Fitting a nanobody to holo-[acyl-carrier-protein] synthase

How do you grip a surface where greasy side chains sit right beside charged ones? This site on bacterial holo-[acyl-carrier-protein] synthase, made of helices and their connecting loops, asks a binder to cover hydrocarbon without leaving polar groups stranded away from water.

Our target is: MITGSGIDIVEIKRLQQAIERWGDAFLKKVFTDKELAYSQGKRYPLQHLAARFAAKEAVFKAFGTNPKLNFKDIEISNDSYGRPYCSIKENMSPILLSMSHSHEYAVASAIIQEKKR

Our starting nanobody is: QVQLVESGGGVVQPGRSLRLSCAASGFTILYYSVGWYRQAPGKQRELVASINNIVLKTNYADSVKGRFTISRDNSKNTMYLQMNSLKPEDTAVYYCATTRNFKLREGDVDHWGQGTQVTVSS

This is the structural model for those sequences.
Amino acid sequence: MITGSGIDIVEIKRLQQAIERWGDAFLKKVFTDKELAYSQGKRYPLQHLAARFAAKEAVFKAFGTNPKLNFKDIEISNDSYGRPYCSIKENMSPILLSMSHSHEYAVASAIIQEKKR
Amino acid sequence: QVQLVESGGGVVQPGRSLRLSCAASGFTILYYSVGWYRQAPGKQRELVASINNIVLKTNYADSVKGRFTISRDNSKNTMYLQMNSLKPEDTAVYYCATTRNFKLREGDVDHWGQGTQVTVSS
């Protein structure tokens, strides 16, 4: 059973402007070290960071009101097939992620499912 | 044997050009903000040019804008500084530098080169 869903779109230029303005303080507040390292290893790091930002927003929206989470608590990773998944400390609900990006936008959707028993 | 090695320095007449190279070994510069500093005798070391990570934007000191061009070739693990229209005030030891941080700041440099002398004499 689906217990929540969220979608977010990020204008990559706005993320770029935030990074240029606030620098490492912004980056370290929003992204985990693992997310930064993964994106920095790509040909176009900004697009990958924008996708992760959109994914975090989508997950946050999918939980609804004030879930006691910071953006860094929602860690976006890729499996061996390149598929995105998120990890949240002490979360037992399965979360399904999808992400995509173009030159201008990154989009993500998150679906929260009922806990497994 | 983690290191940065500069080359291409020398003595040139004003108005001429030099190209500095900085080859990294023992690590990859792919993940790093990279740049060039210089230090003239009796002066503080100053940032000349940089390419930040993530956004990949180039930045230049006002004194070199339009004359110097920084570039990098990740496949060769090397960064470059093309220095055109050289002036006597460009005389300095030039150092390449890398940082995992977005902003290249002297206090946050992870790897320094040993330096290469550039002398512009009239």

All structures and binding effects here come from computation, not measurement. Residues are numbered sequentially along each chain, not by an antibody scheme. Each round alters the template, meaning the best design so far.

1. Is the N101H variant a stronger binder than the template? No, it is predicted to be weaker. Asn101, in the binder's CDR3 loop, rests against target Asp24, and with histidine no reliable pose emerges. Perhaps the ring fits poorly where a small amide sits comfortably.

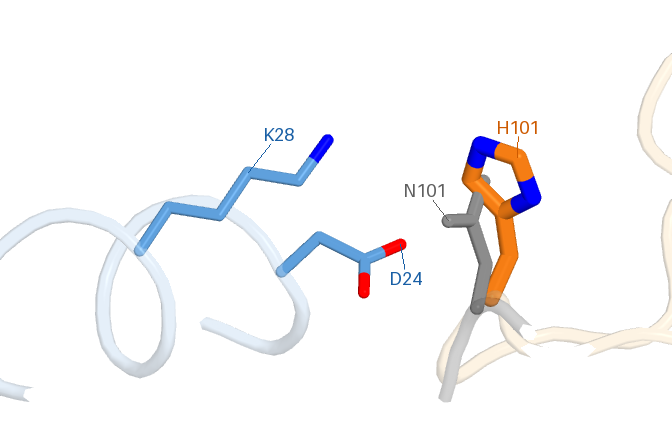
N101H beside target Asp24 and Lys28, with the old side chain gray, the new one orange and target residues blue. These views use one predicted model apiece and draw its polar contacts as dashes; some don't hold up in repeat predictions, and the text doesn't count them.

2. After N101Y, F102G and K103D, does the binder attach better? No, far less well, by prediction. In the template all three positions meet target Asp24, and binder Phe102 also covers target Ile19, Glu20 and Leu27. The variant cannot be placed with confidence. Losing the ring and bringing an acid near Asp24 are both plausible causes.

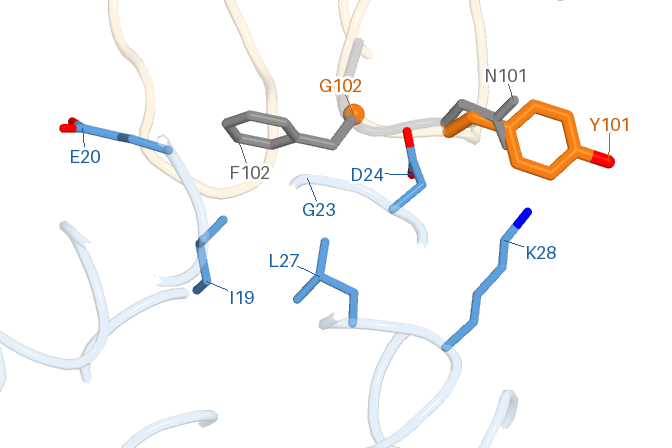
F102G and N101Y laid onto the template's pose, near target Ile19, Asp24, Leu27 and Lys28.

3. In what direction, if any, do L30N, N52D and F102G move binding? Far downward in the model, with no dependable pose. In the template, Leu30 of CDR1 lies against target Gly41, while Asn52 of CDR2 has no steady partner. The missing Phe102 ring is again a suspect, though its effect is not isolated.

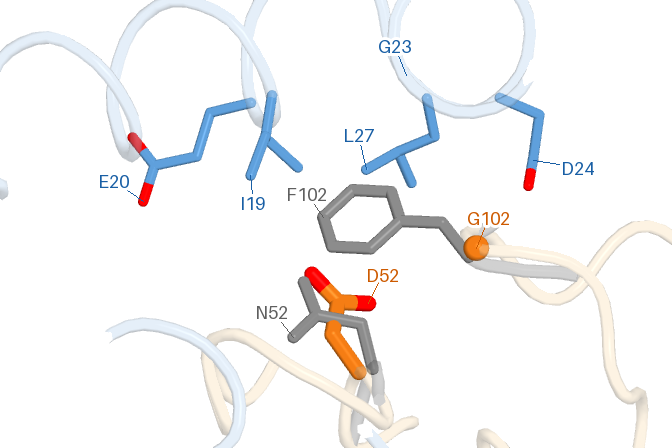
F102G and N52D laid onto the template's pose, near target Ile19, Glu20 and Leu27.

4. Can we regard L30S, F102L and K103R as beneficial? No, they are computed to be detrimental. Serine offers target Gly41 less surface, and leucine gives target Ile19 and Leu27 a branched chain in place of a flat ring. The variant's placement is uncertain, so these explanations remain inferences.

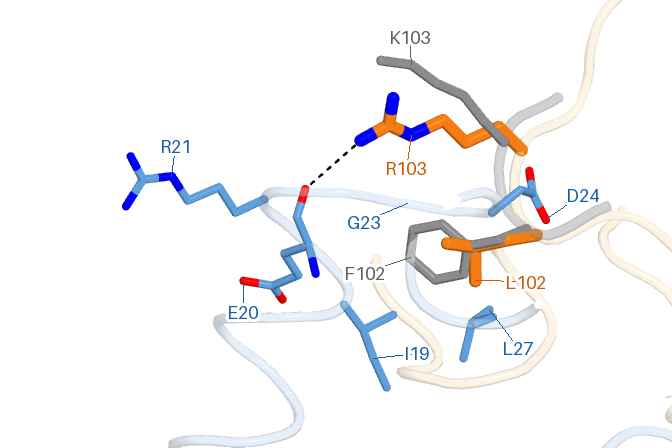
F102L and K103R near target Ile19, Glu20, Asp24 and Leu27.

5. Suppose the template acquires N101R, F102I and K103T: which way does binding move? Far downward, most likely, says the prediction. The CDR3 stretch that hydrogen-bonds through its backbone to target Asp24 is rewritten, and no convincing pose remains. Keeping position 102 hydrophobic is apparently not enough in this combination.

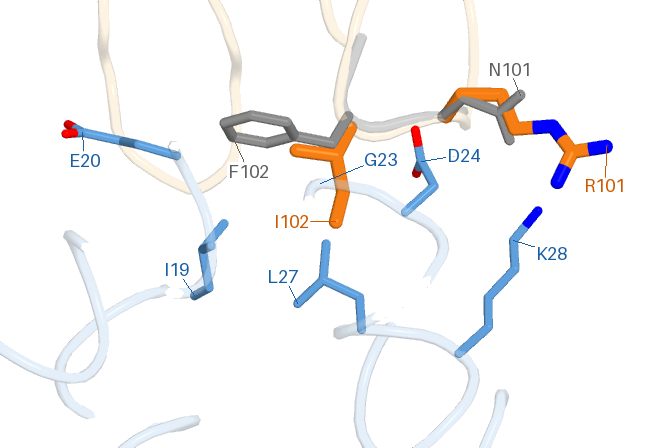
F102I and N101R laid onto the template's pose, near target Ile19, Asp24, Leu27 and Lys28.

6. Is the variant with L30D, Y31R and K103H a stronger binder? No, it is predicted to be about equivalent, so the template stays. Binder Arg31 reaches target Ala37 as well as Gln40, which tyrosine already meets. But Asp30 gives up target Gly41 and only grazes Gln40, while His103 lacks the backbone hydrogen bond to target Asp24. Gains and losses may cancel.

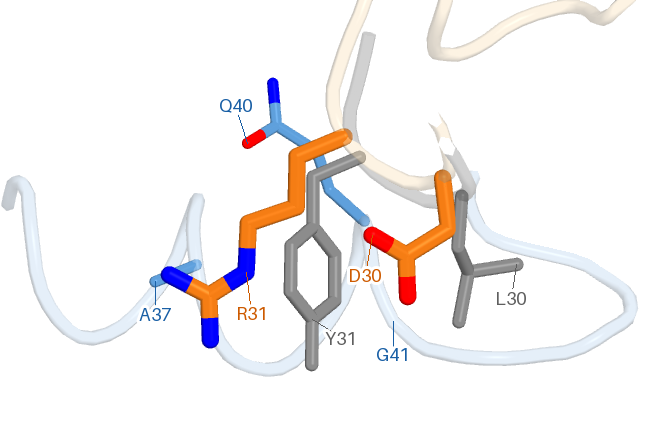
Y31R and L30D beside target Ala37, Gln40 and Gly41.

7. Can you say whether the binder attaches better after V55L? Yes, it attaches better in the model, and this becomes the template. Leucine keeps this CDR2 position against target Gln16, Ile19 and Glu20 and also reaches Leu46, so its extra carbon probably fills spare room. Elsewhere, binder Lys57 gains a salt bridge with target Glu20, Tyr31 a backbone hydrogen bond to target Gln40, and Phe102 contact with target Gly23.

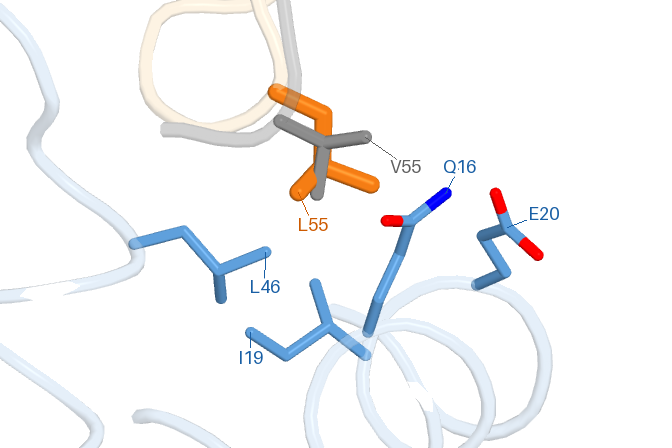
V55L among target Gln16, Ile19, Glu20 and Leu46.

8. Which way, if at all, does F102I shift binding? Downward, as computed. Isoleucine still meets target Gly23 and keeps the backbone hydrogen bond to Asp24, but lets go of Ile19 and Leu27. Binder Leu55 also loses target Gln16, and Lys103 its bond to Asp24. Phenylalanine seems to supply a reach across the hydrophobic patch that isoleucine lacks.

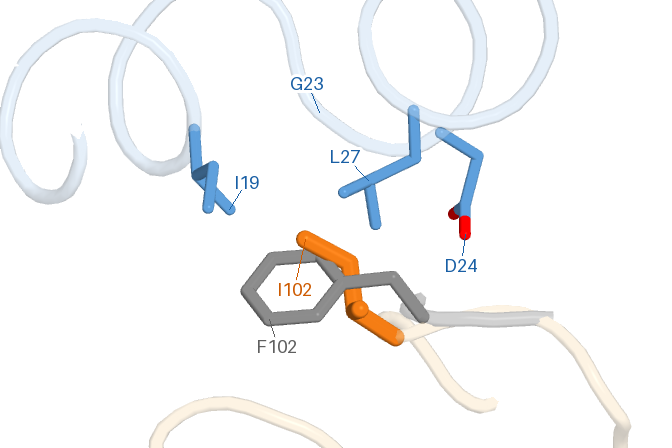
F102I beside target Ile19, Gly23, Asp24 and Leu27.

9. Do L30Q, R100L and K103H count as beneficial for engaging the target? Yes, they are predicted to help, and all are carried forward. Gln30 lies against target Gly41 as leucine does, and adds a hydrogen bond to its backbone, a natural way to grip a residue with no side chain. Binder Leu100 only brushes target Gln40, His103 keeps the backbone bond to target Asp24, and Tyr31 loses its bond to Gln40. Glutamine is a tempting explanation, but this round cannot divide the credit.

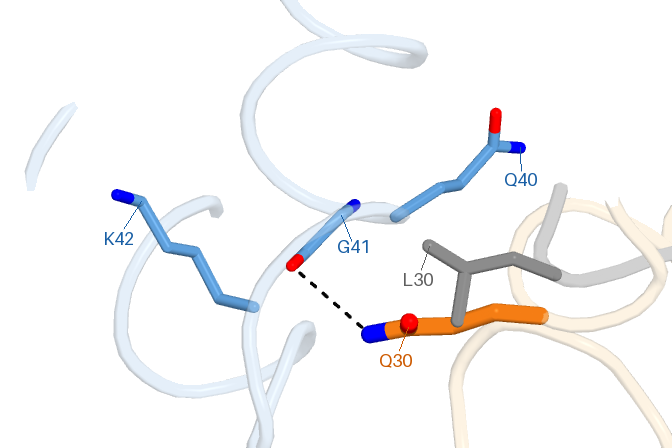
L30Q beside target Gln40, Gly41 and Lys42.

10. If the template takes on K57D, L100F and R105K, where does binding go? Far downward, in the prediction, with no trustworthy pose. Binder Leu100 and Arg105 hardly meet the target, whereas Lys57 pairs with target Glu20. Aspartate would turn that attraction into repulsion, a likely contributor.

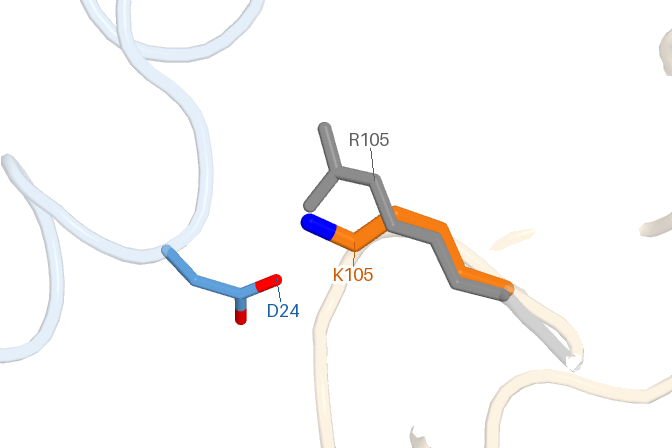
R105K laid onto the template's pose, near target Asp24.

11. Is the K57R variant a stronger binder than the template? No, it is predicted to be far weaker. Arginine keeps the salt bridge with target Glu20. Nearby, binder Ile54 trades target Gln40 for Leu27, and binder Leu56 loses target Pro45. These modest shifts do not really explain so large a drop.

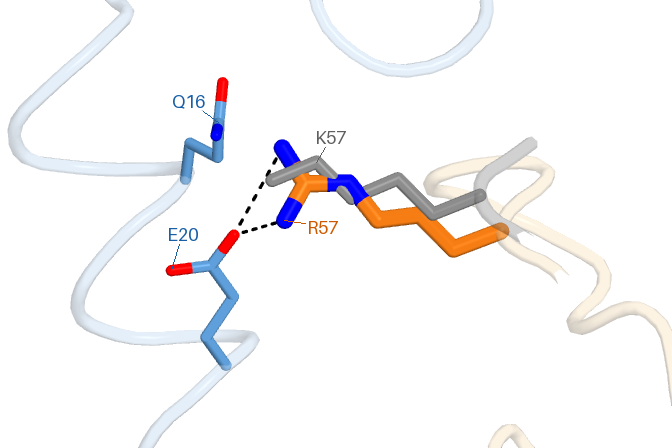
K57R beside target Gln16 and Glu20.

12. After Y31L, L55P and L56K, does the binder attach better? No, modelled attachment is far poorer, and the pose is unresolved. In the template, Tyr31 covers target Gln40 and Gly41, Leu55 meets target Ile19 and Leu46, and Leu56 rests on target Pro45. Proline may distort CDR2, and lysine brings charge to a nonpolar contact.

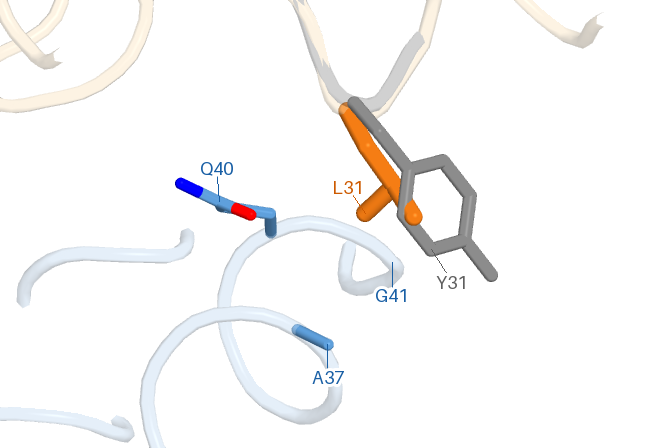
Y31L laid onto the template's pose, near target Ala37, Gln40 and Gly41.

13. In what direction, if any, does Q30L move binding? Far downward by computation, leaving no reliable pose. Leucine's side chain cannot hydrogen-bond to the backbone of target Gly41, which suggests that the amide matters. Yet earlier templates do dock with Leu30, so the size of this penalty probably depends on the replacements at 100 and 103.

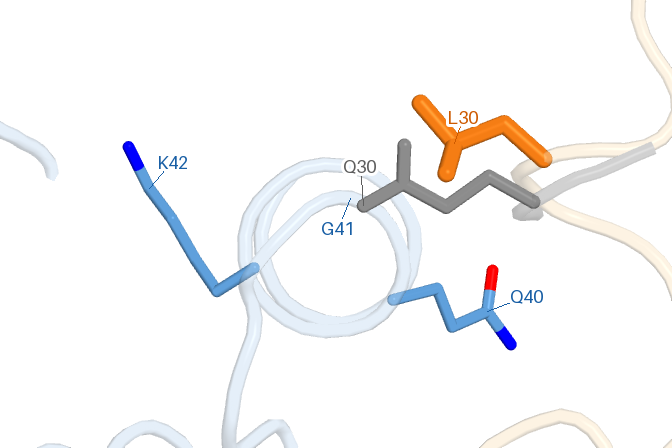
Q30L beside target Gln40, Gly41 and Lys42.

14. Can N53I, L100I and N101R be regarded as beneficial? No, they are predicted to be strongly detrimental, with no clear placement. Binder Asn53 and Leu100 only skim the target, but Asn101 now both rests on target Asp24 and hydrogen-bonds to Lys28. Arginine would put bulk and positive charge beside that lysine, which may be part of the trouble.

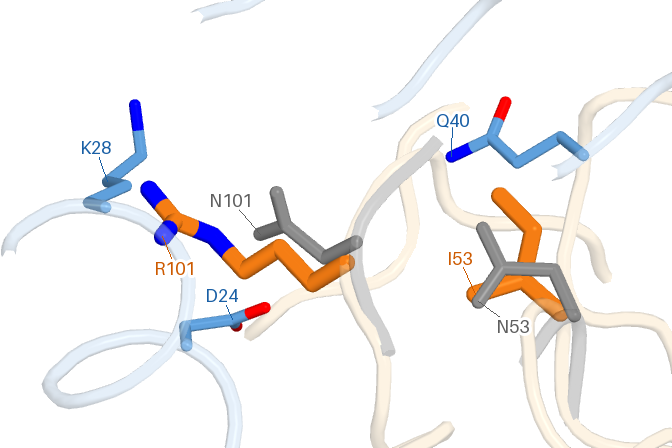
N101R and N53I with target Asp24, Lys28 and Gln40.

15. Imagine the template acquiring Y31R: which way does binding move? Upward, the model says, and we carry it forward. Tyrosine lies on target Gln40 and Gly41, whereas arginine lies along Ala37 and Gln40 and hydrogen-bonds to the latter. Its long stem and polar tip seem to outweigh binder Ile54 losing Gln40. In round 6, the accompanying replacements or the different template may have hidden this benefit.

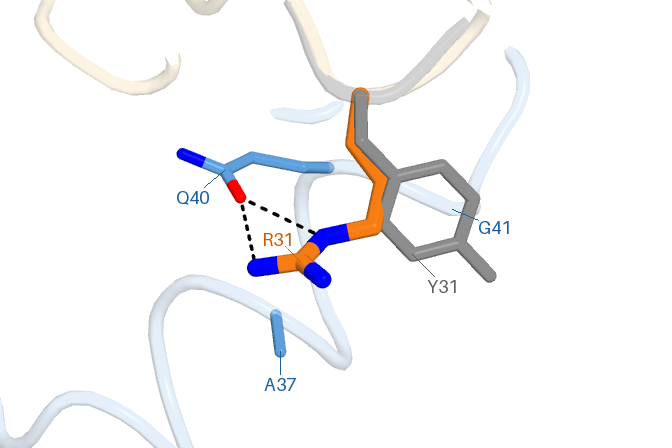
Y31R beside target Ala37, Gln40 and Gly41.

16. Do N53Q, L55D and N101E make a stronger binder? No, a far weaker one by prediction, and no pose is convincing. Binder Asn53 is peripheral, but Asp55 would bring an acid to target Ile19, Leu46 and Glu20, and Glu101 another to target Asp24. Buried charge and repulsion could both contribute.

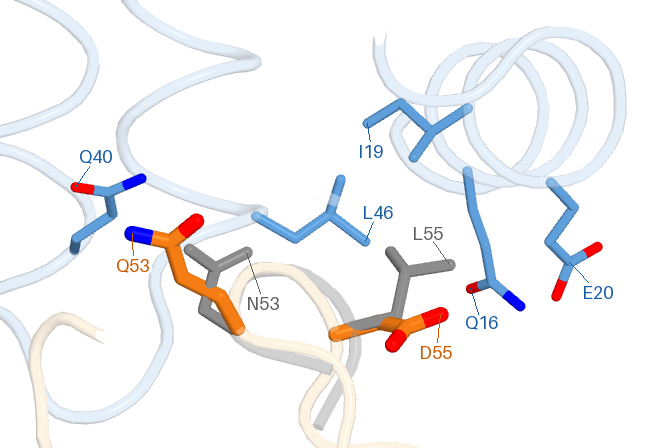
L55D and N53Q laid onto the template's pose, near target Ile19, Glu20, Gln40 and Leu46.

17. Would you say the binder attaches better after L55R? No, it is computed to attach far less well. Leucine's contacts with target Gln16, Ile19, Glu20 and Leu46 give way to an uncertain pose. Although Glu20 offers an opposite charge, this spot apparently prefers compact hydrocarbon.

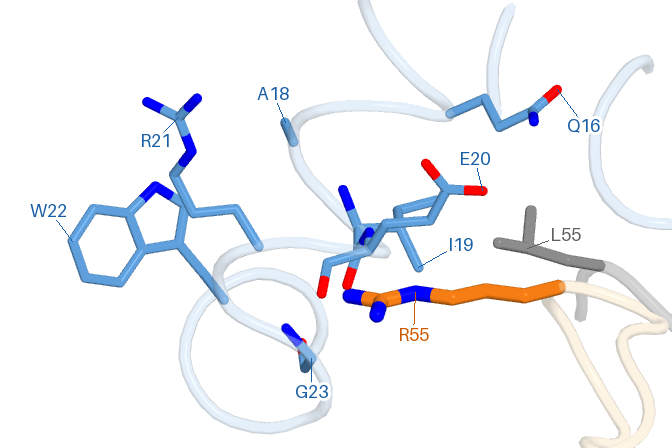
L55R near target Gln16, Ile19 and Glu20.

The best design overall comes from round 15. It carries L30Q, Y31R, V55L, R100L and K103H, has a confidently modelled interface, and is predicted to bind far better than the start.

Its sequence is: QVQLVESGGGVVQPGRSLRLSCAASGFTIQRYSVGWYRQAPGKQRELVASINNILLKTNYADSVKGRFTISRDNSKNTMYLQMNSLKPEDTAVYYCATTLNFHLREGDVDHWGQGTQVTVSS

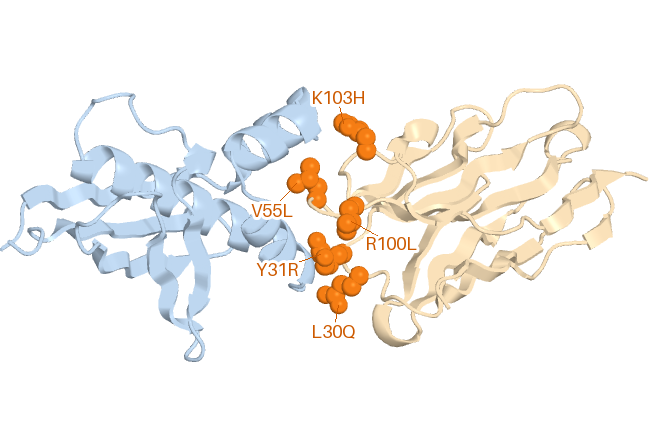
The whole final complex, with the target pale blue, the binder pale orange and side chains that differ from the start as orange spheres.

So what does this target want? The predictions favor a well-fitted hydrophobic center: leucine at binder position 55 against target Ile19 and Leu46, and phenylalanine at 102 across target Ile19, Gly23 and Leu27. Binder Ile54 and Leu56 add contact with target Leu49 and Pro45, though neither is tested alone.

Around that center they favor polar side chains with the right reach: binder Gln30 for the backbone of target Gly41, Arg31 for target Ala37 and Gln40, Lys57 for target Glu20, and a small Asn101 by target Asp24 and Lys28. Binder position 103 holds Asp24 through its backbone, with either lysine or histidine. The predictions argue against charge at 55, giving up the ring at 102, larger side chains at 101, and restoring leucine at 30 in this setting. They also caution against assuming that like charges are interchangeable, since arginine at 57 keeps the salt bridge and still fares far worse.